How can an antibody grip a surface where greasy side chains lie among charged ones? This site on a palmitoyl-protein hydrolase from Bilateria, possibly one domain of the protein, combines short helices, acidic loops and an exposed tryptophan. A binder must cover the nonpolar parts without leaving charges buried and unpaired.

Target sequence: MCFYIYIFSPFSIDKISKVTSPVLVIHGTEDEVIDFSHGLALYERCQRPVEPLWVEGAGHNDVELYGQYLERLKQFVAHEIVNL

Starting antibody Fv: VH: EVQLQESGPSLVKPSQTLSLTCSVTGDSDRNKLYSWIRKFPGNKLEYMGYIYDSIITRYHPSLKSRISITRDTSKNQYYLQLNSVTTEDTATYYCARYYDDYWGQGTSVTVSS VL: DIVLTQSPATLSVTPGDSVSLSCRASQSVDDYLHWYQQKSHESPRLLIKYASTLASGIPSRFSGSGSGTDFTLSINSVETEDFGMYFCQQHMYFPHTFGGGTKLEIK

A model of the two together, with the target as the first chain:
């Protein structure tokens, strides 16, 4: 099982600290709705984080328009399927 | 063990630029937020802003027009520049590594004629 | 900006007493609330992170509780080294903000 977190709203630290599967955190570095530091806090509290994706230049709603987004998701899903 | 230490002038004249340095020893910069926080007379604390990975910065909205936070990775130092200071900028200034609680000892800055 | 209101402003106690300090946020900050101690002439020291997690090296007589808007720092059996200022800080929303502090002093 694998999880990824694309930040649309604030997410509880208590909830993320209880996730036992690998977690990919994805956040735009220019997000003016949910500040970048929120994604960093979630990443630092994960039990099993993978390398996060900080999308440089992306805002709150346009992360998925970046090629990095699809590439990182494909890599993450493929890696976790192989290691199941 | 990580240690942070602030340095810079203790007295700055109004309208000048306040420049402070945060020197970090004991660890490399490993995906952490480095922040500047100040404490005014009367024990009010203000989070001024942060820098992450040398390029991601965020500044308190009231300071955004006159603050700059930068980093020199070769010296493991972080810098605060605050332009056009007034007496209201008189405070003790701290640098901190956020989320894992390393703080400098603080440096007292007075803005006065 | 999120306003954090700490009460009481000053709390006078005798060593050995147990005390509770309050922090109230102007809107929900979920569990993104830290507690700091600051003694005279020292920098802040993290006591509690994320409302209830004891920071490394902090004695177990300190504990935190709450979520959302109402938070409590408890000190069971105050010791002489515990006197000083206590601040809460929220970091769910930017700018991160601090409460006005509670002074814990000897009666």

The binding labels here rest on modelled structures, so poses and outcomes alike are computed rather than measured. H: and L: mark the binder's heavy and light chains, each numbered sequentially, and residues without a prefix belong to the target. Every mutant is compared with the parent, the best design so far.

What happens with H:Y99E in CDR-H3 and L:D31P in CDR-L1?

Prediction: affinity decreases. The glutamate forms a salt bridge with R45 but gives up the tyrosine's packing on helical A41 and E44. Proline loses the aspartate's hydrogen bonds to S12 and the backbone of I13 and D14. The new charge pair apparently cannot cover these losses.

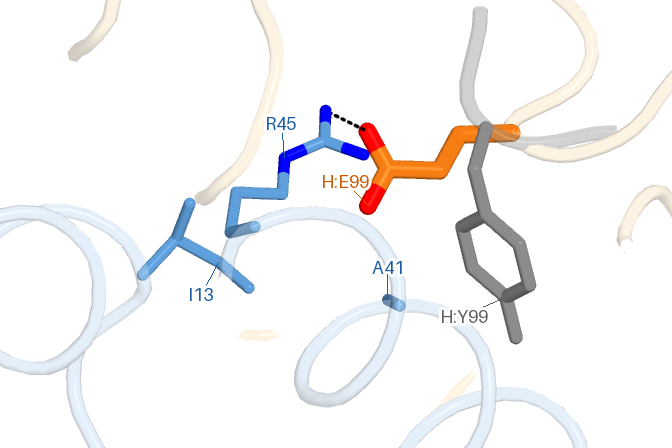
H:Y99E near I13, A41 and R45, with the old binder laid onto the new pose; close-ups show old side chains gray, new ones orange and target residues blue. Here and below, any dashes link polar atoms that lie close in one sampled model; the text goes by what most predictions agree on, which may be fewer bonds.

How do H:I56V in CDR-H2 and L:H96F in CDR-L3 fare?

Prediction: the mutant ranks higher and becomes the parent. Valine covers T29 and F36 as isoleucine did, and neighboring H:I55 now reaches W54. Phenylalanine loses the histidine's hydrogen bond to S37 and only grazes D35 and S37. These contacts do not clearly explain the gain.

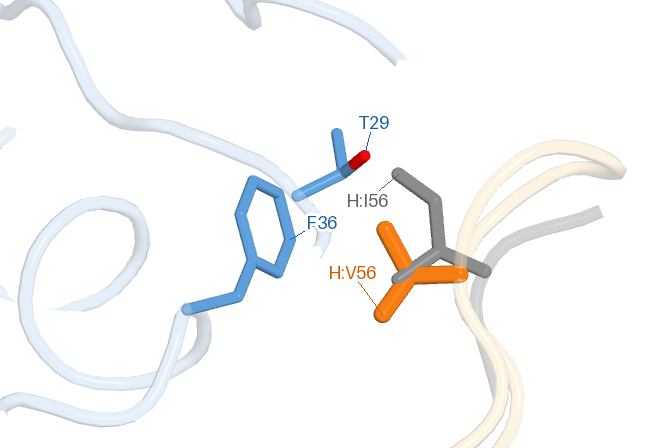
H:I56V beside T29 and F36.

What about H:Y50Q and H:R58K, both in CDR-H2, with L:F96E?

Prediction: the effect is negative. All three sit around D35. Glutamine keeps a hydrogen bond to it but loses the tyrosine's packing, while lysine still bonds to the D31 backbone but drops the salt bridge to D35. Glutamate bonds to S37 at the price of facing D35 with a like charge. That acid is probably left poorly compensated.

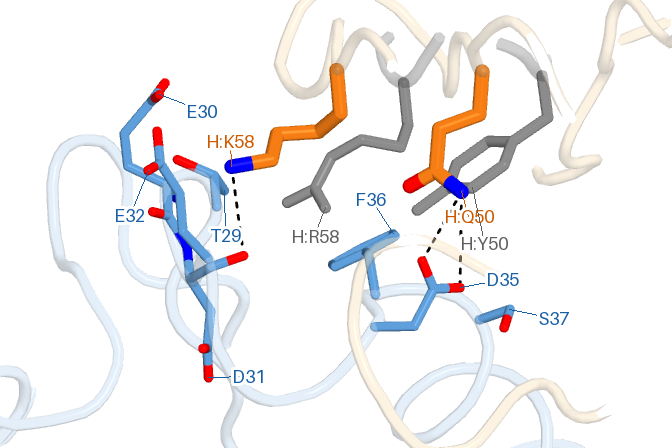
H:R58K and H:Y50Q beside the stretch from T29 to S37.

Suppose we make H:R58G, L:K49T and L:F94V?

Prediction: affinity falls sharply. Threonine removes a framework positive charge near R45, and valine still rests against D35 from CDR-L3. Glycine, however, abandons both the D35 salt bridge and the D31 backbone bond. Losing the arginine is the likeliest cause, though it is not tested alone.

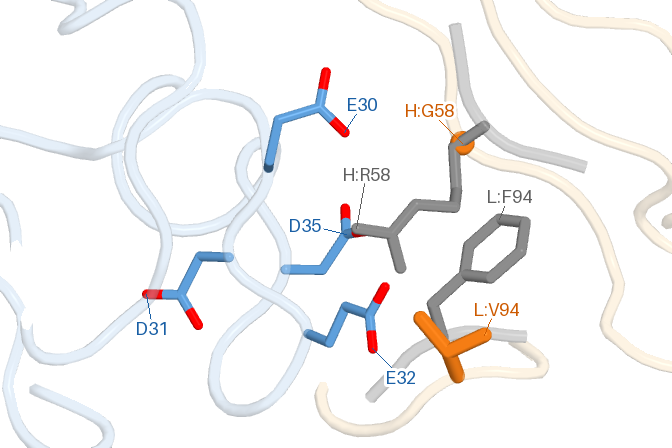
H:R58G and L:F94V near E30, D31, E32 and D35.

Where do H:Y99N and L:Y32L take us?

Prediction: this mutant ranks lower. Asparagine leaves A41 and scarcely reaches E44. In CDR-L1, the tyrosine lay against I13 and H38 and hydrogen-bonded to H38 and the F11 backbone; leucine retains only I13. Both replacements seem to cover too little of the helical surface.

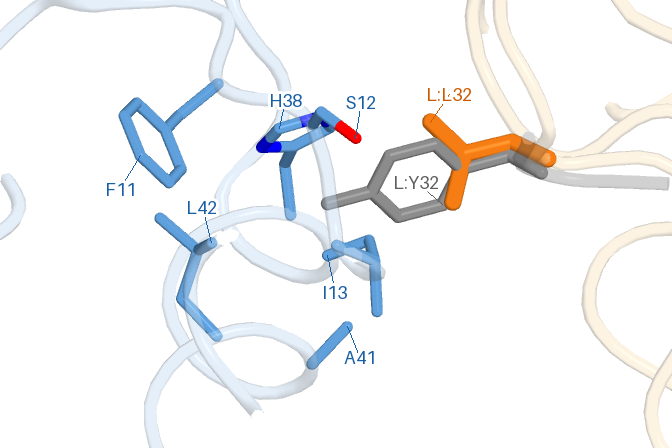
L:Y32L among F11, S12, I13, H38, A41 and L42.

What follows from L:D30E, L:D31W and, in CDR-L2, L:Y50F?

Prediction: the combination is expected to reduce affinity. Phenylalanine stays on I13 and adds R45, but neither the glutamate nor the tryptophan holds a steady contact. Packing on S12 and the hydrogen bonds from L:D31 disappear. A short polar group probably suits these exposed backbone atoms better than a bulky ring.

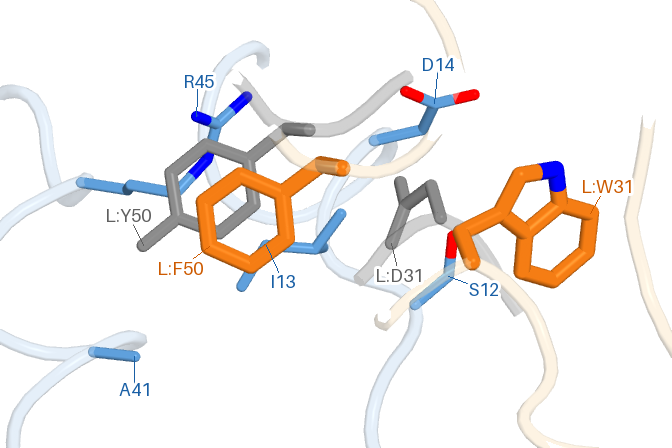
L:D31W and L:Y50F near S12, I13, D14 and R45.

And H:Y52P with L:D30N and L:Y50F?

Prediction: the mutant ranks far lower, and the complex cannot be modelled with confidence. In the parent, L:D30 touches S12 and L:Y50 touches I13, while H:Y52 of CDR-H2 lies against F36, L40 and W54 and hydrogen-bonds to W54. Proline could hardly span that hydrophobic patch, making it the main suspect.

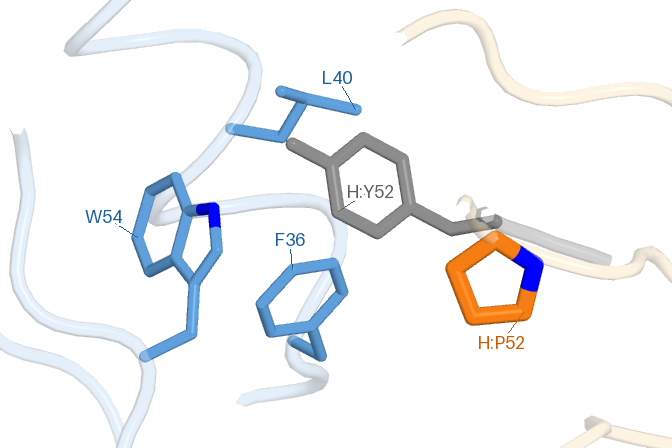
H:Y52P with F36, L40 and W54, the mutant laid onto the parent's pose.

What do H:I55Y, H:V56P and L:S52D do?

Prediction: the effect is strongly negative, with no reliable pose to inspect. Before the changes, H:I55 rests on W54 and E56, H:V56 rests on T29 and F36, and L:S52 has no lasting contact. A larger ring next to a proline may distort CDR-H2, but this remains conjecture.

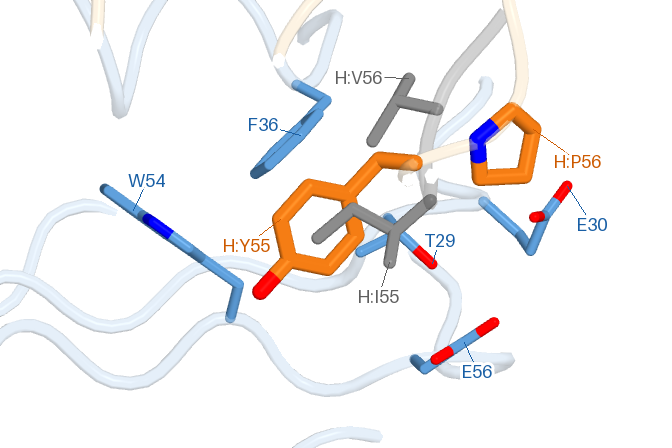
H:I55Y and H:V56P near T29, F36, W54 and E56.

How does the interface respond to H:K32N in CDR-H1, H:I55T and L:F96I?

Prediction: affinity drops steeply. Asparagine loses the lysine's salt bridge with E44. Threonine leaves W54 and only brushes E56, and isoleucine remains marginal beside S37. Giving up a charge pair and nonpolar cover together may explain the fall.

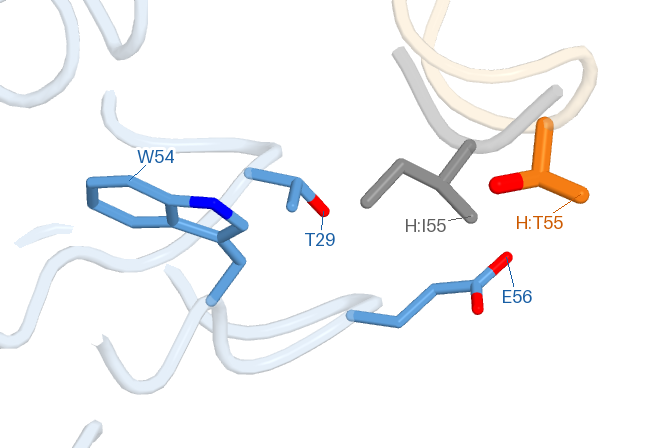
H:I55T near T29, W54 and E56.

What if the light chain takes L:Y32W, L:T53E and L:M92T?

Prediction: these changes are expected to enhance affinity, and all three pass into the new parent. Tryptophan sacrifices the tyrosine's hydrogen bonds but extends from I13 and H38 onto A41. In CDR-L2, glutamate turns a hydrogen bond with R45 into a salt bridge. In CDR-L3, threonine trades packing on P10 for a backbone hydrogen bond to H38, and L:H91 gains bonds to S37 and H38. Broader cover and matched charge plausibly both contribute.

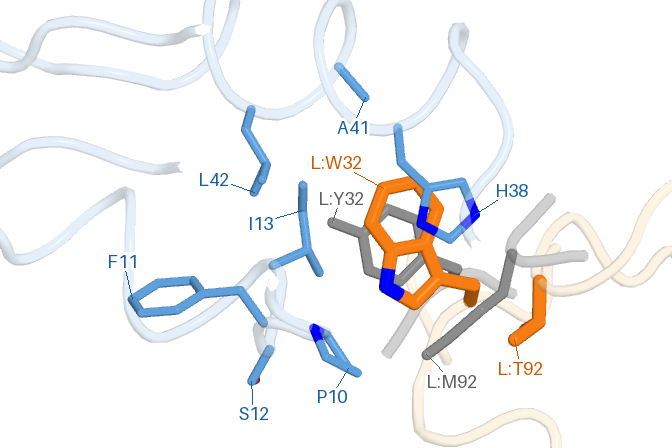
L:Y32W and L:M92T near P10, F11, I13, H38 and A41.

What is the effect of L:D31Y, L:W32N and L:H91L?

Prediction: affinity goes down. Tyrosine touches D14 instead of bonding to S12, asparagine keeps only a faint contact with I13, and leucine loses the histidine's bonds to S37 and H38. The light chain appears to surrender much of its hold on the central helix.

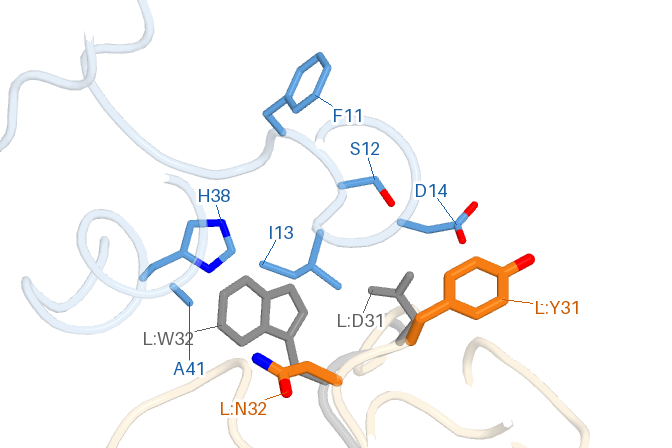
L:D31Y and L:W32N near S12, I13, D14, H38 and A41.

How about H:L33R in CDR-H1, H:Y52P and H:Y99W?

Prediction: the mutant ranks much lower, and its pose is uncertain. All three original side chains touch L40, with H:L33 also on S37 and H:Y99 extending to A41 and E44. Arginine would bring charge to this nonpolar spot, and tryptophan might crowd it. Both mutants containing H:Y52P lack a convincing pose, which suggests that ring matters.

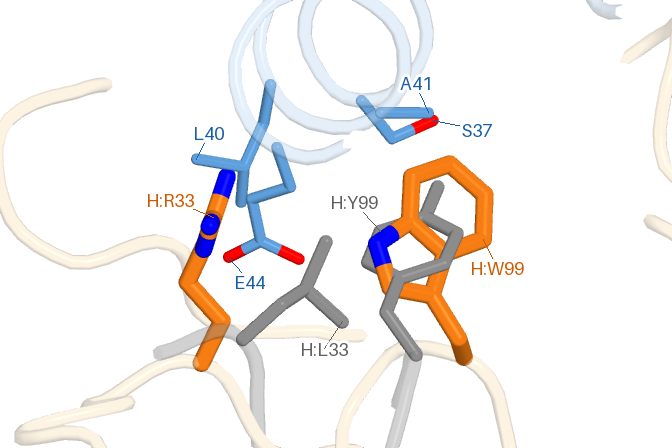
H:Y99W and H:L33R near S37, L40, A41 and E44, the mutant laid onto the parent's pose.

What comes of H:Y50R, H:D53G and H:Y99P?

Prediction: affinity increases, and this mutant takes over as parent. Arginine replaces the tyrosine's hydrogen bond and packing at D35 with a salt bridge, joining H:R58. Proline preserves packing on L40, A41 and E44, though the bond to the S37 backbone goes. Position H:53 makes no steady contact either way.

The contacts of CDR-H1 also shift: H:R30 pairs with E51 and H:N31 meets Y43 and W54, while H:K32 releases E44 and H:I55 leaves W54 and E56. Better charge matching may help, but no single change can claim the gain.

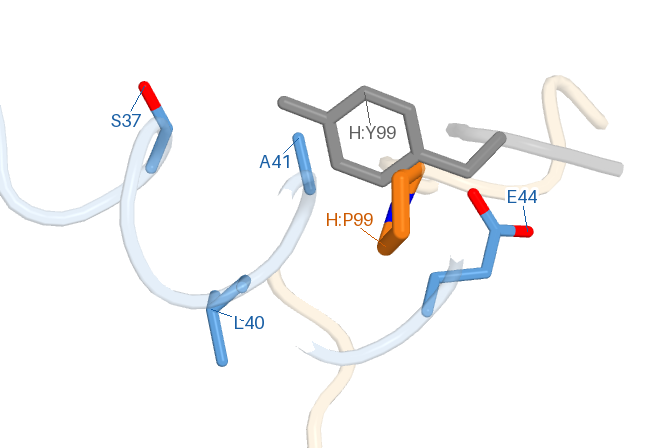
H:Y99P beside S37, L40, A41 and E44.

Where does H:R50H with L:T92P rank?

Prediction: far below the parent. Proline gains packing on P10, I34 and H38 and a backbone bond with D35. Histidine, though, offers D35 a hydrogen bond in place of the salt bridge, and the H:R30 pairing with E51 disappears. The added packing seems a poor exchange for those charge pairs.

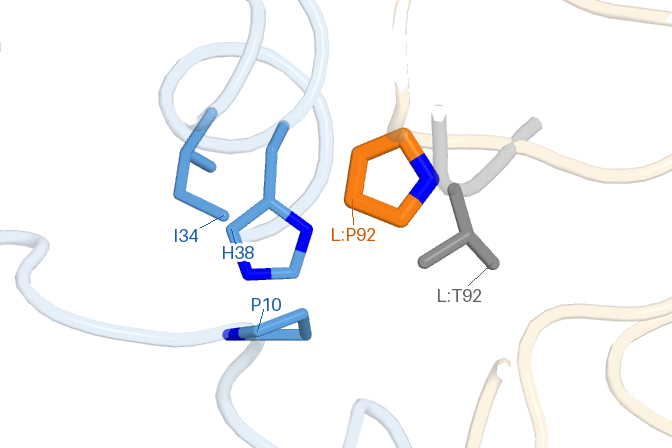
L:T92P near P10, I34 and H38.

What happens on restoring tyrosines with H:R50Y, H:P99Y and L:W32Y?

Prediction: a large decrease in affinity. The tyrosines hydrogen-bond to D35, S37, H38 and F11. Yet the H:50 salt bridge goes, H:99 packs only on A41, L:32 leaves A41, and CDR-H1 lets go of E51, Y43 and W54. H:G53 remains, so the glycine alone apparently cannot sustain the earlier gain.

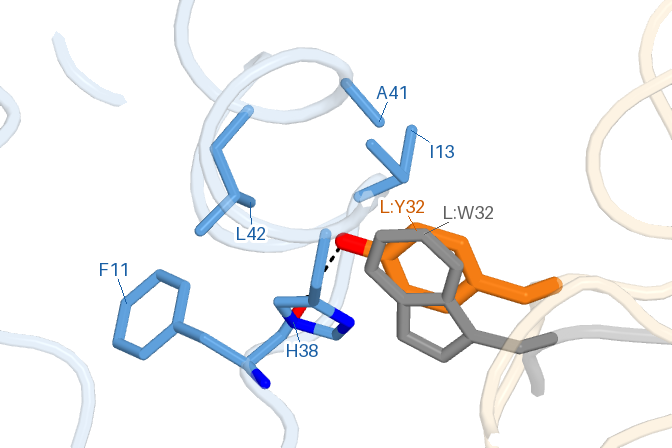
L:W32Y among F11, I13, H38, A41 and L42.

How do H:L33F, H:P99K and L:Y50N compare?

Prediction: the effect is heavily negative. Phenylalanine adds F36 to the leucine's contacts, but lysine leaves L40 and hardly meets A41 or E44. Asparagine keeps I13 and loses R45. H:R30 and H:N31 again disengage. A flexible, charged chain probably fits the helix face less well than proline's compact ring.

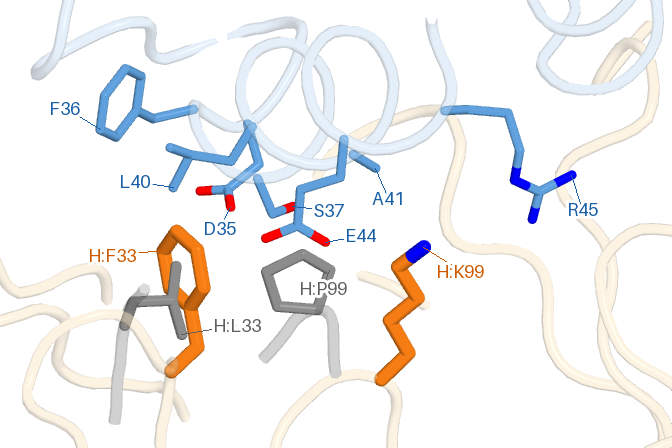
H:L33F and H:P99K near F36, S37, L40, A41 and E44.

What do we get from H:R30K, H:S54K and H:V56I?

Prediction: affinity is essentially unchanged, so the parent stays. Lysine at H:30 maintains the salt bridge to E51, and H:54 has no steady contact before or after. Isoleucine keeps T29 and adds E56. These positions seem to tolerate such changes.

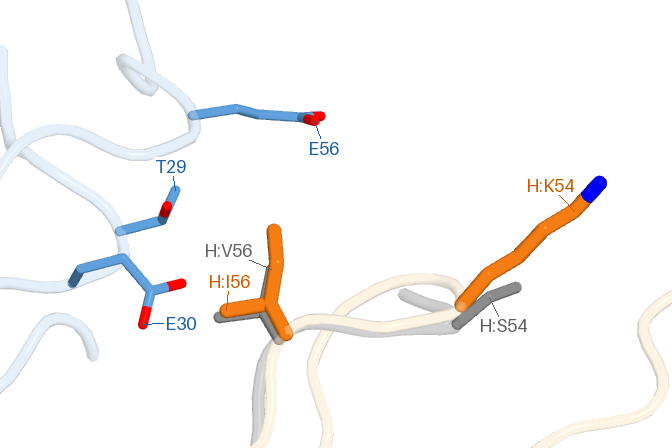
H:V56I and H:S54K near T29, E30 and E56.

And what of H:D29S in CDR-H1 with L:H91E?

Prediction: the mutant ranks much lower. Neither residue at H:29 holds on to the target. Glutamate preserves the backbone bond to H38 but loses the bond to S37, while H:Y52 slips off W54 and H:P99 off L40. Like leucine before it, glutamate may be unable to replace histidine's bonding here, although an indirect effect of H:D29S is possible.

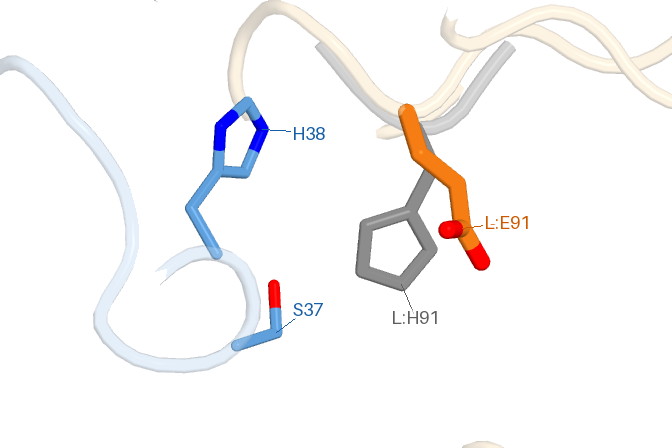
L:H91E beside S37 and H38.

The best design overall carries H:Y50R, H:D53G, H:I56V, H:Y99P, L:Y32W, L:T53E, L:M92T and L:H96F. Its interface is confidently modelled, and its predicted affinity ranks far above the start.

Final design: VH: EVQLQESGPSLVKPSQTLSLTCSVTGDSDRNKLYSWIRKFPGNKLEYMGRIYGSIVTRYHPSLKSRISITRDTSKNQYYLQLNSVTTEDTATYYCARYPDDYWGQGTSVTVSS VL: DIVLTQSPATLSVTPGDSVSLSCRASQSVDDWLHWYQQKSHESPRLLIKYASELASGIPSRFSGSGSGTDFTLSINSVETEDFGMYFCQQHTYFPFTFGGGTKLEIK

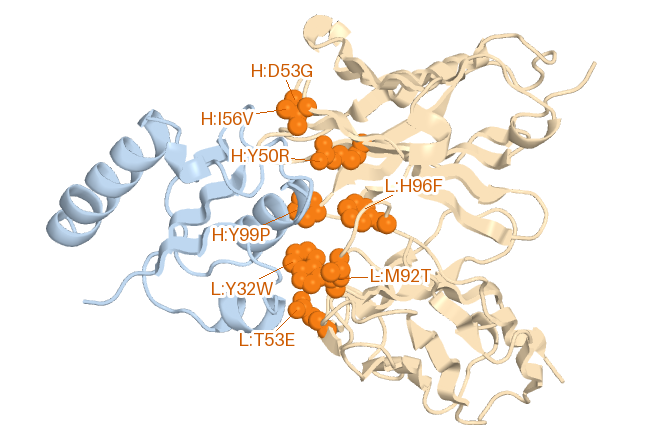
The final complex, with the target pale blue, the binder pale orange and side chains that differ from the start as orange spheres.

So what does this target want? Although the changes come in groups, the predictions favor opposite charges for its charged residues: arginines at H:50 and H:58 for D35, arginine or lysine at H:30 for E51, and glutamate at L:53 for R45. They favor close nonpolar cover between those charges, with tyrosine at H:52 over F36, L40 and W54, leucine at H:33, proline at H:99 against L40 and A41, and tryptophan at L:32 across I13, H38 and A41. Aspartate at L:31 and histidine at L:91 supply the preferred hydrogen bonds to S12 and S37.

The predictions argue against placing an acid beside D35, removing its arginine partners, shrinking L:32, putting charged or small polar side chains at H:99, or introducing proline at H:52 or H:56.